The target was an RNA-binding protein from Mesorhizobium albiziae.

Target sequence: MPFTKYSSIFTPDDLEILQKVFDKLCTERRLALKDGDQRERLALEVMDAFQNGFTDDVELWRLFSKRRTAIA

Starting antibody Fv, numbered sequentially along each chain: VH: QVQLVQSGAEVKKPGSSVKVSCEASGVTIDDSKFSWVRQAPGQGLEWMGGINLTYGTTNYAQKFQGRVTITADGLTSTVYMELSRLRSEDTAVYFCARFRDDGPGYNRALAIWGQGTMVTVSA VL: DIQMTQSPSSLSASVGDRVTITCRASQSIDKFLNWYQQKPGKAPSLLIFSATSLQSGVPSRFSGSGSGTDFTLTISSLQPEDFATYYCQQGIIVPLTFGQGTKVEIK

Backbone model:
């Protein structure tokens, strides 16, 4: 649970959104628990986007999907 | 190397506004993140706000909310900070700074700093 | 907001001394603590990012340690160019916040 150490910063509802999106992205990208560095980097990127106003779970997830990264 | 070059010193009256520019040389700024940090004479560093050009968003410290506006012009690679309703306590050096390039702000370290712009507010 | 408290506020030291500066966060910031050096009349410069990582071009006599709430900047053998003011800064959440600074002076 990469976000539980941030419980002093995020509400329980925020942590639920962050965790849900992160878990979905890890599944899609085939990031296993052994891929610790890649998982940590992704968690921080998801958290950064959340702090920049992407607080809806679908909107946040779309930001990191391959369809969203196809911009020129 | 990226350099940040700021506009020159300003002397302002209370109640007026100031707009400081910060030009990034040698790069586009499309995916960059910048902050403005001020320092009153003999005092420490105070974060005012920032702009995230990846998302097109701004964040401001609550102290400056409603008085500060941070904008950017991608064509000229320039970031601006405008502070309104100036008071004598706004006398400070204003720095622009750019985050490290090793990822979208995940360590939020300010790696590249402009030379600073002195703004003096006096009656 | 996360308050950052540095200790000491100032210190006097001689060339060759080992210097230790501490920084405490009001709540856990994990490893997201950065250190800056500032000389009079100049912009700050980044020394250490993510608590322990040396910025490119920074001499190896500078080191950082800590995580959570308690952090330390160490200068193993103080040089003449190291007389400056040092700031810590948390990077985990906006608004970004700095410690009040530690001035290192010649004894």
């Amino acid at each position: 649970m990469p976000f539980t150490k941030y419980s002093s910063i995020f509400t329980p509802d925020d942590l639920e959104i962050l965790q849900k999106v992160f878990d979905k992205l890890c599944t899609e990208r085939r990031l296993a628990l052994k891929d610790g560095d890649q998982r940590e980097r992704l968690a921080l990127e998801v958290m950064d986007a959340f702090q920049n106003g992407f607080t809806d779970d679908v909107e946040l997830w779309r930001l990191f999907s391959k369809r969203r990264t196809a911009i020129a | 190397q990226v350099q940040l070059v700021q506009s020159g010193a300003e002397v302002k009256k209370p109640g007026s506004s100031v707009k400081v520019s910060c030009e990034a040389s040698g790069v586009t700024i499309d995916d960059s993140k910048f902050s403005w940090v001020r320092q009153a004479p003999g005092q420490g560093l105070e974060w005012m706000g920032g702009i995230n050009l990846t998302y097109g968003t701004t964040n401001y410290a609550q102290k400056f909310q409603g008085r500060v506006t941070i904008t950017a012009d991608g064509l000229t690679s320039t970031v601006y900070m405008e502070l309104s309703r100036l008071r004598s306590e706004d006398t400070a050096v204003y720095f622009c700074a750019r985050f490290r390039d090793d990822g979208p702000g995940y360590n939020r370290a300010l790696a590249i700093w402009g030379q600073g712009t002195m703004v003096t507010v006096s009656a | 907001d996360i308050q950052m408290t540095q200790s000491p506020s100032s210190l006097s030291a001689s060339v060759g001394d080992r210097v230790t500066i501490t920084c405490r966060a009001s709540q856990s910031i994990d490893k997201f603590l950065n250190w800056y050096q500032q000389k009079p009349g100049k912009a700050p410069s980044l020394l250490i990012f993510s608590a322990t990582s040396l910025q490119s071009g920074v001499p190896s006599r500078f080191s950082g340690s800590g995580s959570g709430t308690d952090f330390t900047l160490t200068i193993s053998s103080l040089q003449p160019e190291d007389f400056a003011t040092y700031y810590c800064q948390q990077g985990i959440i906006v608004p970004l916040t700095f410690g009040q600074g530690t001035k290192v002076e010649i004894k």

Nothing was tested in the laboratory; all structures and effects on binding were model predictions.

## Trial 1

The first variant changed heavy tyrosine 55 to glycine and heavy tyrosine 106 to isoleucine, and was expected to bind far more weakly than the starting design, which remained the running best. Heavy Tyr55, in CDR-H2, had rested against target Ala49, Asn52, Phe54 and Leu63, and heavy Tyr106, in CDR-H3, against target Leu44. The variant could not be placed reliably, perhaps because both rings were gone.

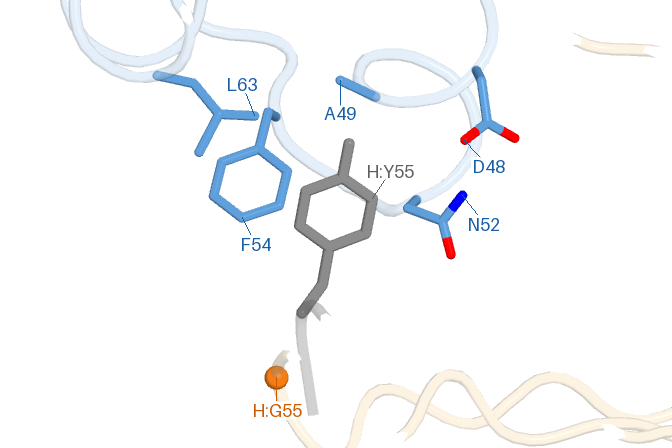
Heavy tyrosine 55 to glycine, overlaid on the earlier pose near target Ala49, Asn52, Phe54 and Leu63, with the old side chain gray, the new orange and the target blue. Each close-up shows one of several predicted models, with close polar atoms joined by dashes; some don't hold up in repeat predictions, and the text doesn't count them.

## Trial 2

Heavy glycine 103 to proline, heavy proline 104 to serine and light proline 95 to leucine were together computed to be strongly positive for binding, and were carried forward. Heavy Pro103 grazed target Arg41, heavy position 104 left target Glu45, and light position 95 still had no stable contact. The unchanged heavy Tyr106 gained packing against target Met47 and Asp48 and a hydrogen bond to target Gln51. Moving the proline may have reshaped CDR-H3, although no mutation was isolated.

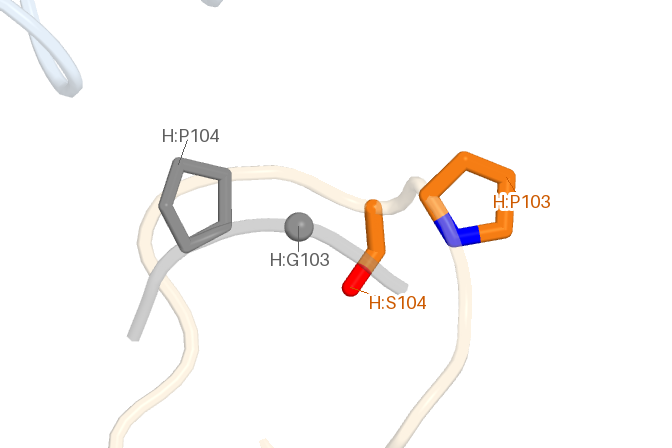
Heavy glycine 103 to proline and proline 104 to serine, with the old binder overlaid on the new pose.

## Trial 3

With heavy tyrosine 55 to asparagine and light phenylalanine 32 to tyrosine, predicted binding was far inferior to that of the running best. No dependable pose emerged. Asparagine offered little surface to replace the ring against target Phe54, while light position 32, in CDR-L1, acquired a hydroxyl where it had packed against target Tyr6 and Leu44. Either could have contributed.

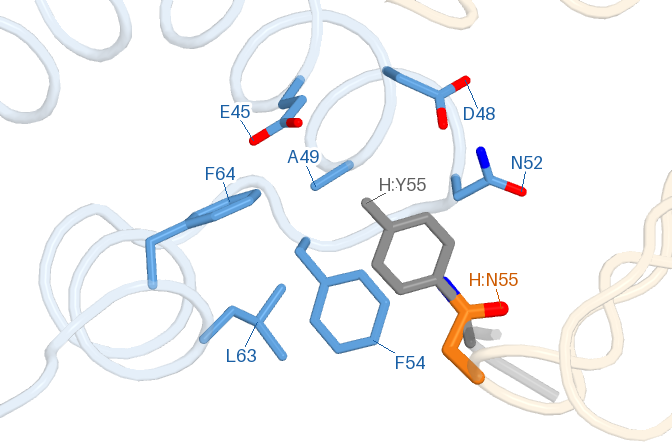
Heavy tyrosine 55 to asparagine, overlaid on the earlier pose near target Ala49, Asn52 and Phe54.

## Trial 4

A variant carrying light aspartate 30 to glycine and light valine 94 to isoleucine was expected to bind more weakly than the running best. Glycine gave up a salt bridge to target Lys5 and packing against Lys5 and Tyr6, a plausible cost. Light Ile94, in CDR-L3, kept its backbone hydrogen bond to target Gln51 but packed against target Asn52 instead. Heavy Tyr106 also lost target Met47 and Gln51.

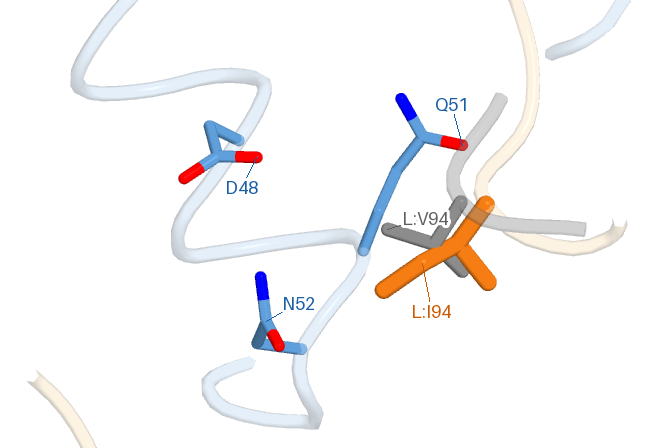
Light valine 94 to isoleucine, near target Asp48, Gln51 and Asn52.

## Trial 5

The computed effect of heavy arginine 108 to phenylalanine with light aspartate 30 to tyrosine was strongly negative. Heavy Arg108 had formed a salt bridge with target Asp48 and a hydrogen bond to target Gln51; phenylalanine made no lasting contact. Light Tyr30 still packed against target Lys5 and Tyr6, but without a salt bridge. Packing apparently could not replace the lost charge pairing.

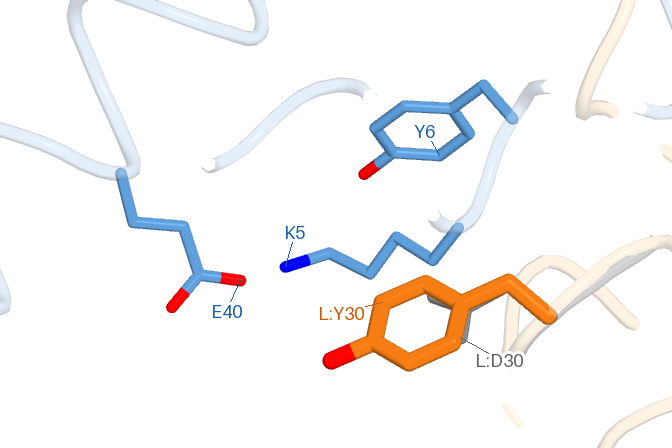
Light aspartate 30 to tyrosine, near target Lys5, Tyr6 and Glu40.

## Trial 6

Heavy tyrosine 55 to arginine, light serine 28 to aspartate and light phenylalanine 32 to leucine gave far inferior predicted binding. The pose was uncertain. The backbone of light Ser28 had hydrogen-bonded to target Ser8, but the likelier cost was removing the rings that had met target Phe54 and Tyr6.

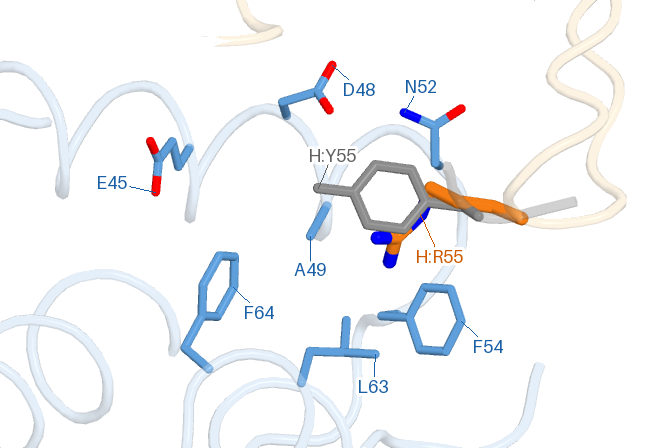
Heavy tyrosine 55 to arginine, near target Ala49, Asn52 and Phe54.

## Trial 7

With heavy arginine 108 to lysine, light isoleucine 92 to glutamine and light isoleucine 93 to threonine, the antibody was expected to bind about as tightly as the running best, which was retained. Heavy Lys108 preserved the salt bridge to target Asp48 but not the bond to Gln51, suggesting that charge mattered more. Light Gln92 kept its backbone bond to target Gln51, and both new light residues still met target Ile9. Light Gln92 and Phe32 lost target Tyr6, light Thr93 lost target Gln51, and light Asp30 lost target Lys5. Heavy Ser104 gained target Leu44, but this hardly explained why the losses cost so little.

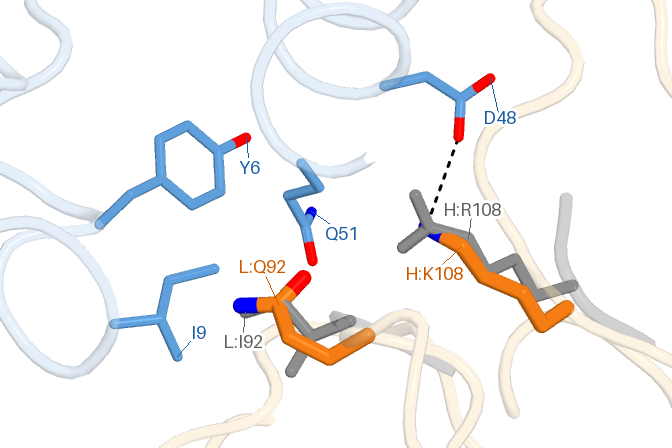
Light isoleucine 92 to glutamine and heavy arginine 108 to lysine, near target Tyr6, Ile9, Asp48 and Gln51.

## Trial 8

Heavy tyrosine 55 to aspartate with light phenylalanine 32 to tryptophan was computed to be strongly negative for binding. The model found no convincing placement. Aspartate would have put a charge beside nonpolar target Ala49 and Phe54, and tryptophan may have crowded target Tyr6 and Leu44.

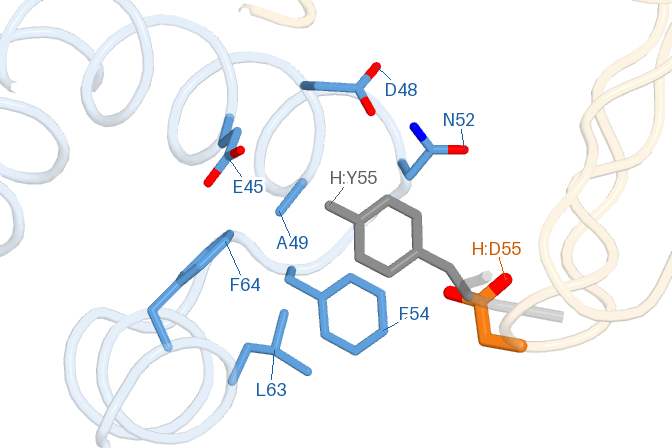
Heavy tyrosine 55 to aspartate, overlaid on the earlier pose near target Asp48, Ala49 and Phe54.

## Trial 9

Heavy asparagine 107 to proline and light valine 94 to isoleucine gave superior predicted binding, and both were kept. Light Ile94 packed against target Asn52 as well as Gln51, retaining its backbone bond. Heavy position 107 had no stable contact before or after, so proline may have acted through loop shape. Heavy Ser104 gained target Leu44, light Asp30 hydrogen-bonded to target Tyr6, and light Ser28 lost its bond to target Ser8. Since isoleucine had also featured in trial 4, the accompanying mutations probably explained the different outcomes.

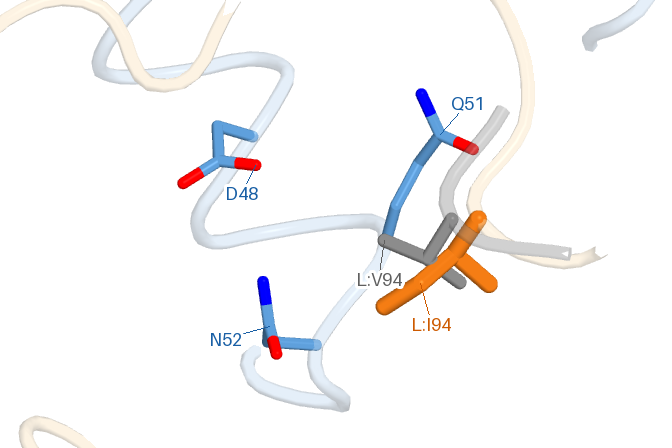
Light valine 94 to isoleucine, beside target Asp48, Gln51 and Asn52.

## Trial 10

The variant with heavy tyrosine 106 to phenylalanine, light isoleucine 29 to valine and light isoleucine 92 to valine was expected to bind more tightly, and became the running best. Heavy Phe106 still packed against target Leu44, Met47 and Asp48. The hydroxyl's bond to target Gln51 disappeared, but heavy Arg108 gained one to that residue, which may have compensated. Light Val92 lost target Ile9 while keeping Tyr6 and Gln51; light position 29 remained without stable contact. The gain could not be assigned to one mutation.

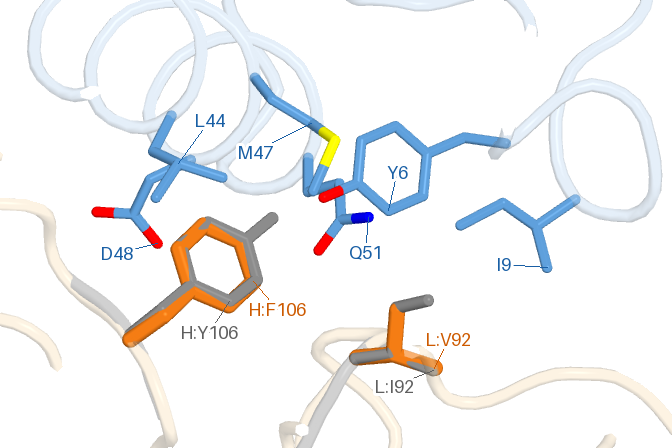
Heavy tyrosine 106 to phenylalanine and light isoleucine 92 to valine, near target Tyr6, Leu44, Met47 and Gln51.

## Trial 11

For heavy tyrosine 55 to phenylalanine with light isoleucine 94 to leucine, the computed outcome was essentially flat, and the running best stood. Heavy Phe55 retained target Ala49, Asn52 and Phe54 and added Asp48, suggesting that the ring mattered more than its hydroxyl. Light Leu94 still packed against target Gln51 and Asn52, without the backbone bond.

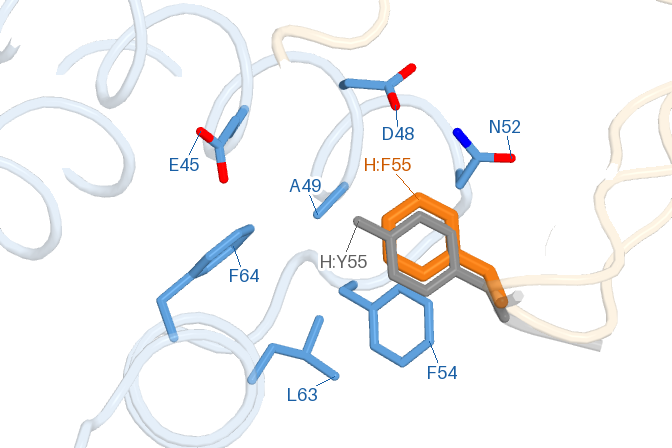
Heavy tyrosine 55 to phenylalanine, near target Asp48, Ala49, Asn52 and Phe54.

## Trial 12

Heavy tyrosine 55 to valine, heavy threonine 57 to tyrosine and light glutamine 27 to methionine gave far inferior predicted binding. Heavy Val55 met target Leu63 and Phe64 instead of its former partners. Heavy Tyr57 took over those partners and hydrogen-bonded to the backbone of target Asp48 and Ala49, but lost threonine's bond to target Asn52. Light position 27 lost faint contact with target Ser8 and Ile9. A neighboring ring seemed a poor substitute for heavy Tyr55.

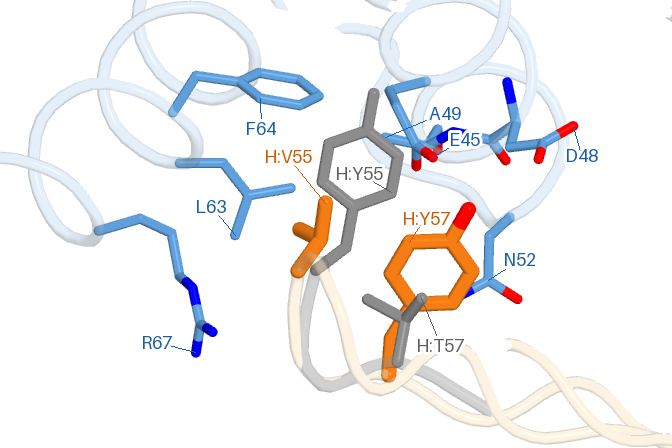
Heavy tyrosine 55 to valine and threonine 57 to tyrosine, with the old binder overlaid on the new pose near target Ala49, Asn52, Leu63 and Phe64.

## Trial 13

With heavy phenylalanine 106 to leucine, light serine 28 to threonine and light isoleucine 93 to phenylalanine, weaker binding was expected. Heavy Leu106 kept target Leu44 but lost Met47 and Asp48, and heavy Arg108 lost its bond to target Gln51. Light Phe93 still met target Ile9, and light Thr28 brushed target Lys5 rather than Ser8. Leucine's reduced coverage of the helix was the likeliest cause.

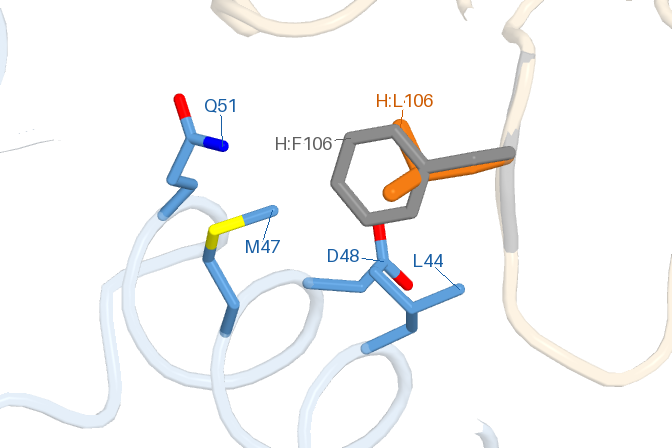
Heavy phenylalanine 106 to leucine, near target Leu44, Met47 and Asp48.

## Trial 14

Heavy tyrosine 55 to arginine, heavy phenylalanine 106 to tyrosine and light aspartate 30 to asparagine were computed to be strongly negative for binding. The pose changed: heavy Arg55 met target Leu44 and formed a salt bridge with Asp48, heavy Tyr106 shifted toward target Ala49 and Asn52, and light Asn30 left target Lys5 and Tyr6 for Phe54. Losing a ring and a charge may have unseated the original arrangement.

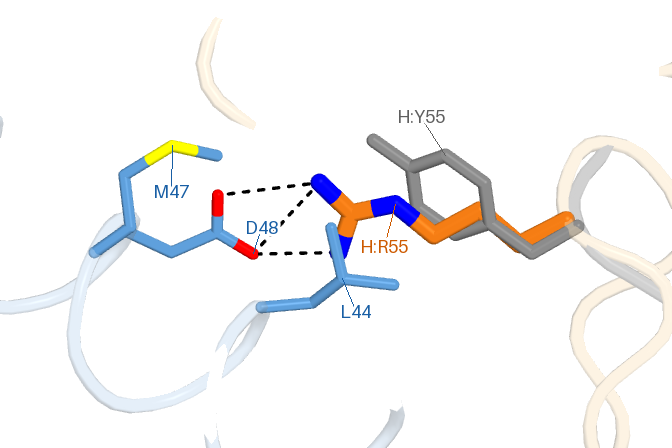
Heavy tyrosine 55 to arginine, with the old binder overlaid on the new pose near target Leu44, Met47 and Asp48.

## Trial 15

Heavy asparagine 52 to leucine, heavy proline 103 to threonine and light glutamine 27 to glutamate gave inferior predicted binding. Heavy position 52 and light position 27 remained marginal. Heavy position 103 exchanged packing against target Arg41 for slight contact with Glu45, and light Ile94 lost target Asn52. Heavy Lys33 gained a salt bridge and heavy Tyr55 a hydrogen bond, both to target Asp48, but removing proline's constraint on the loop may have outweighed them.

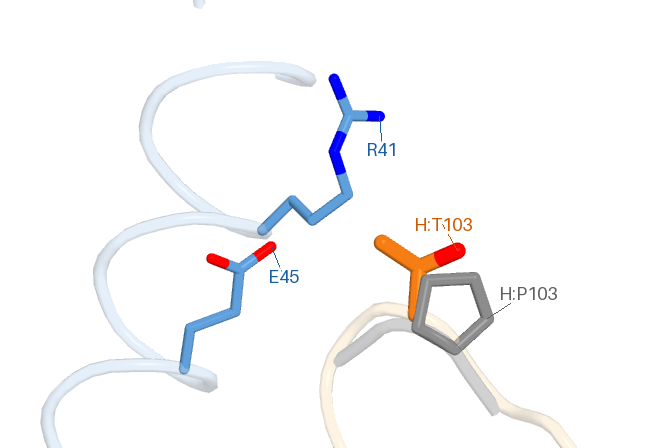
Heavy proline 103 to threonine, near target Arg41 and Glu45.

## Trial 16

The variant with heavy serine 104 to proline, heavy phenylalanine 106 to tyrosine and light isoleucine 93 to threonine was expected to bind more weakly than the running best. All three positions kept their packing partners. Heavy Tyr106 regained its hydrogen bond to target Gln51 while heavy Arg108 lost its own, reversing the exchange in trial 10. The contacts otherwise offered little explanation.

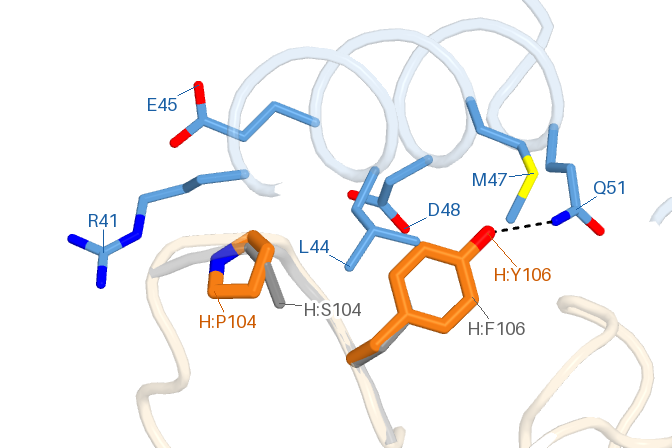
Heavy phenylalanine 106 to tyrosine and serine 104 to proline, near target Leu44, Met47, Asp48 and Gln51.

## The final design

The best design came from trial 10 and combined the mutations of trials 2, 9 and 10. It had a confidently modelled interface and was predicted to bind far better than the starting design.

Final sequence: VH: QVQLVQSGAEVKKPGSSVKVSCEASGVTIDDSKFSWVRQAPGQGLEWMGGINLTYGTTNYAQKFQGRVTITADGLTSTVYMELSRLRSEDTAVYFCARFRDDPSGFPRALAIWGQGTMVTVSA VL: DIQMTQSPSSLSASVGDRVTITCRASQSVDKFLNWYQQKPGKAPSLLIFSATSLQSGVPSRFSGSGSGTDFTLTISSLQPEDFATYYCQQGVIILLTFGQGTKVEIK

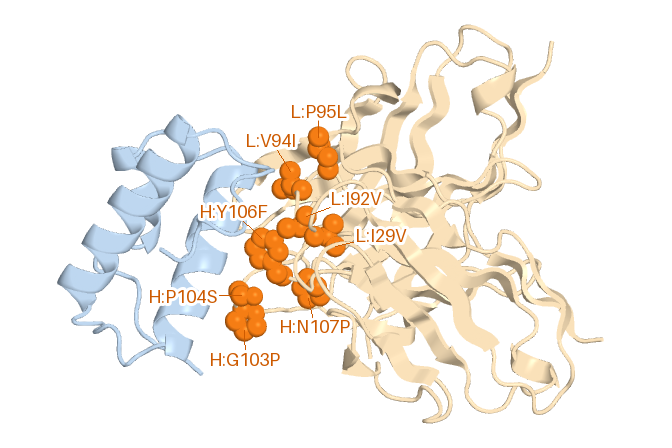
The final complex, with the target pale blue, the binder pale orange and the side chains differing from the start as orange spheres.

The predictions favored aromatic rings at heavy position 55, against target Ala49, Asn52 and Phe54, and at heavy 106, across target Leu44, Met47 and Asp48. Tyrosine or phenylalanine served at the former, and phenylalanine appeared preferable at the latter. They also favored a positive charge at heavy 108 for target Asp48, and proline at heavy 103 with serine at 104. On the light chain, the preferred design placed Asp30 beside target Lys5, Phe32 against target Tyr6 and Leu44, and aliphatic residues at 92 to 94 along target Tyr6, Ile9, Gln51 and Asn52, although 92 and 93 tolerated polar replacements in one variant.

The predictions argued against nonaromatic residues at heavy 55 or 106 and against removing the charge at heavy 108 or light 30. Light Phe32 was only ever replaced alongside heavy Tyr55, so its own importance remained unresolved. Because every trial combined mutations, all these preferences were inferences from groups of changes.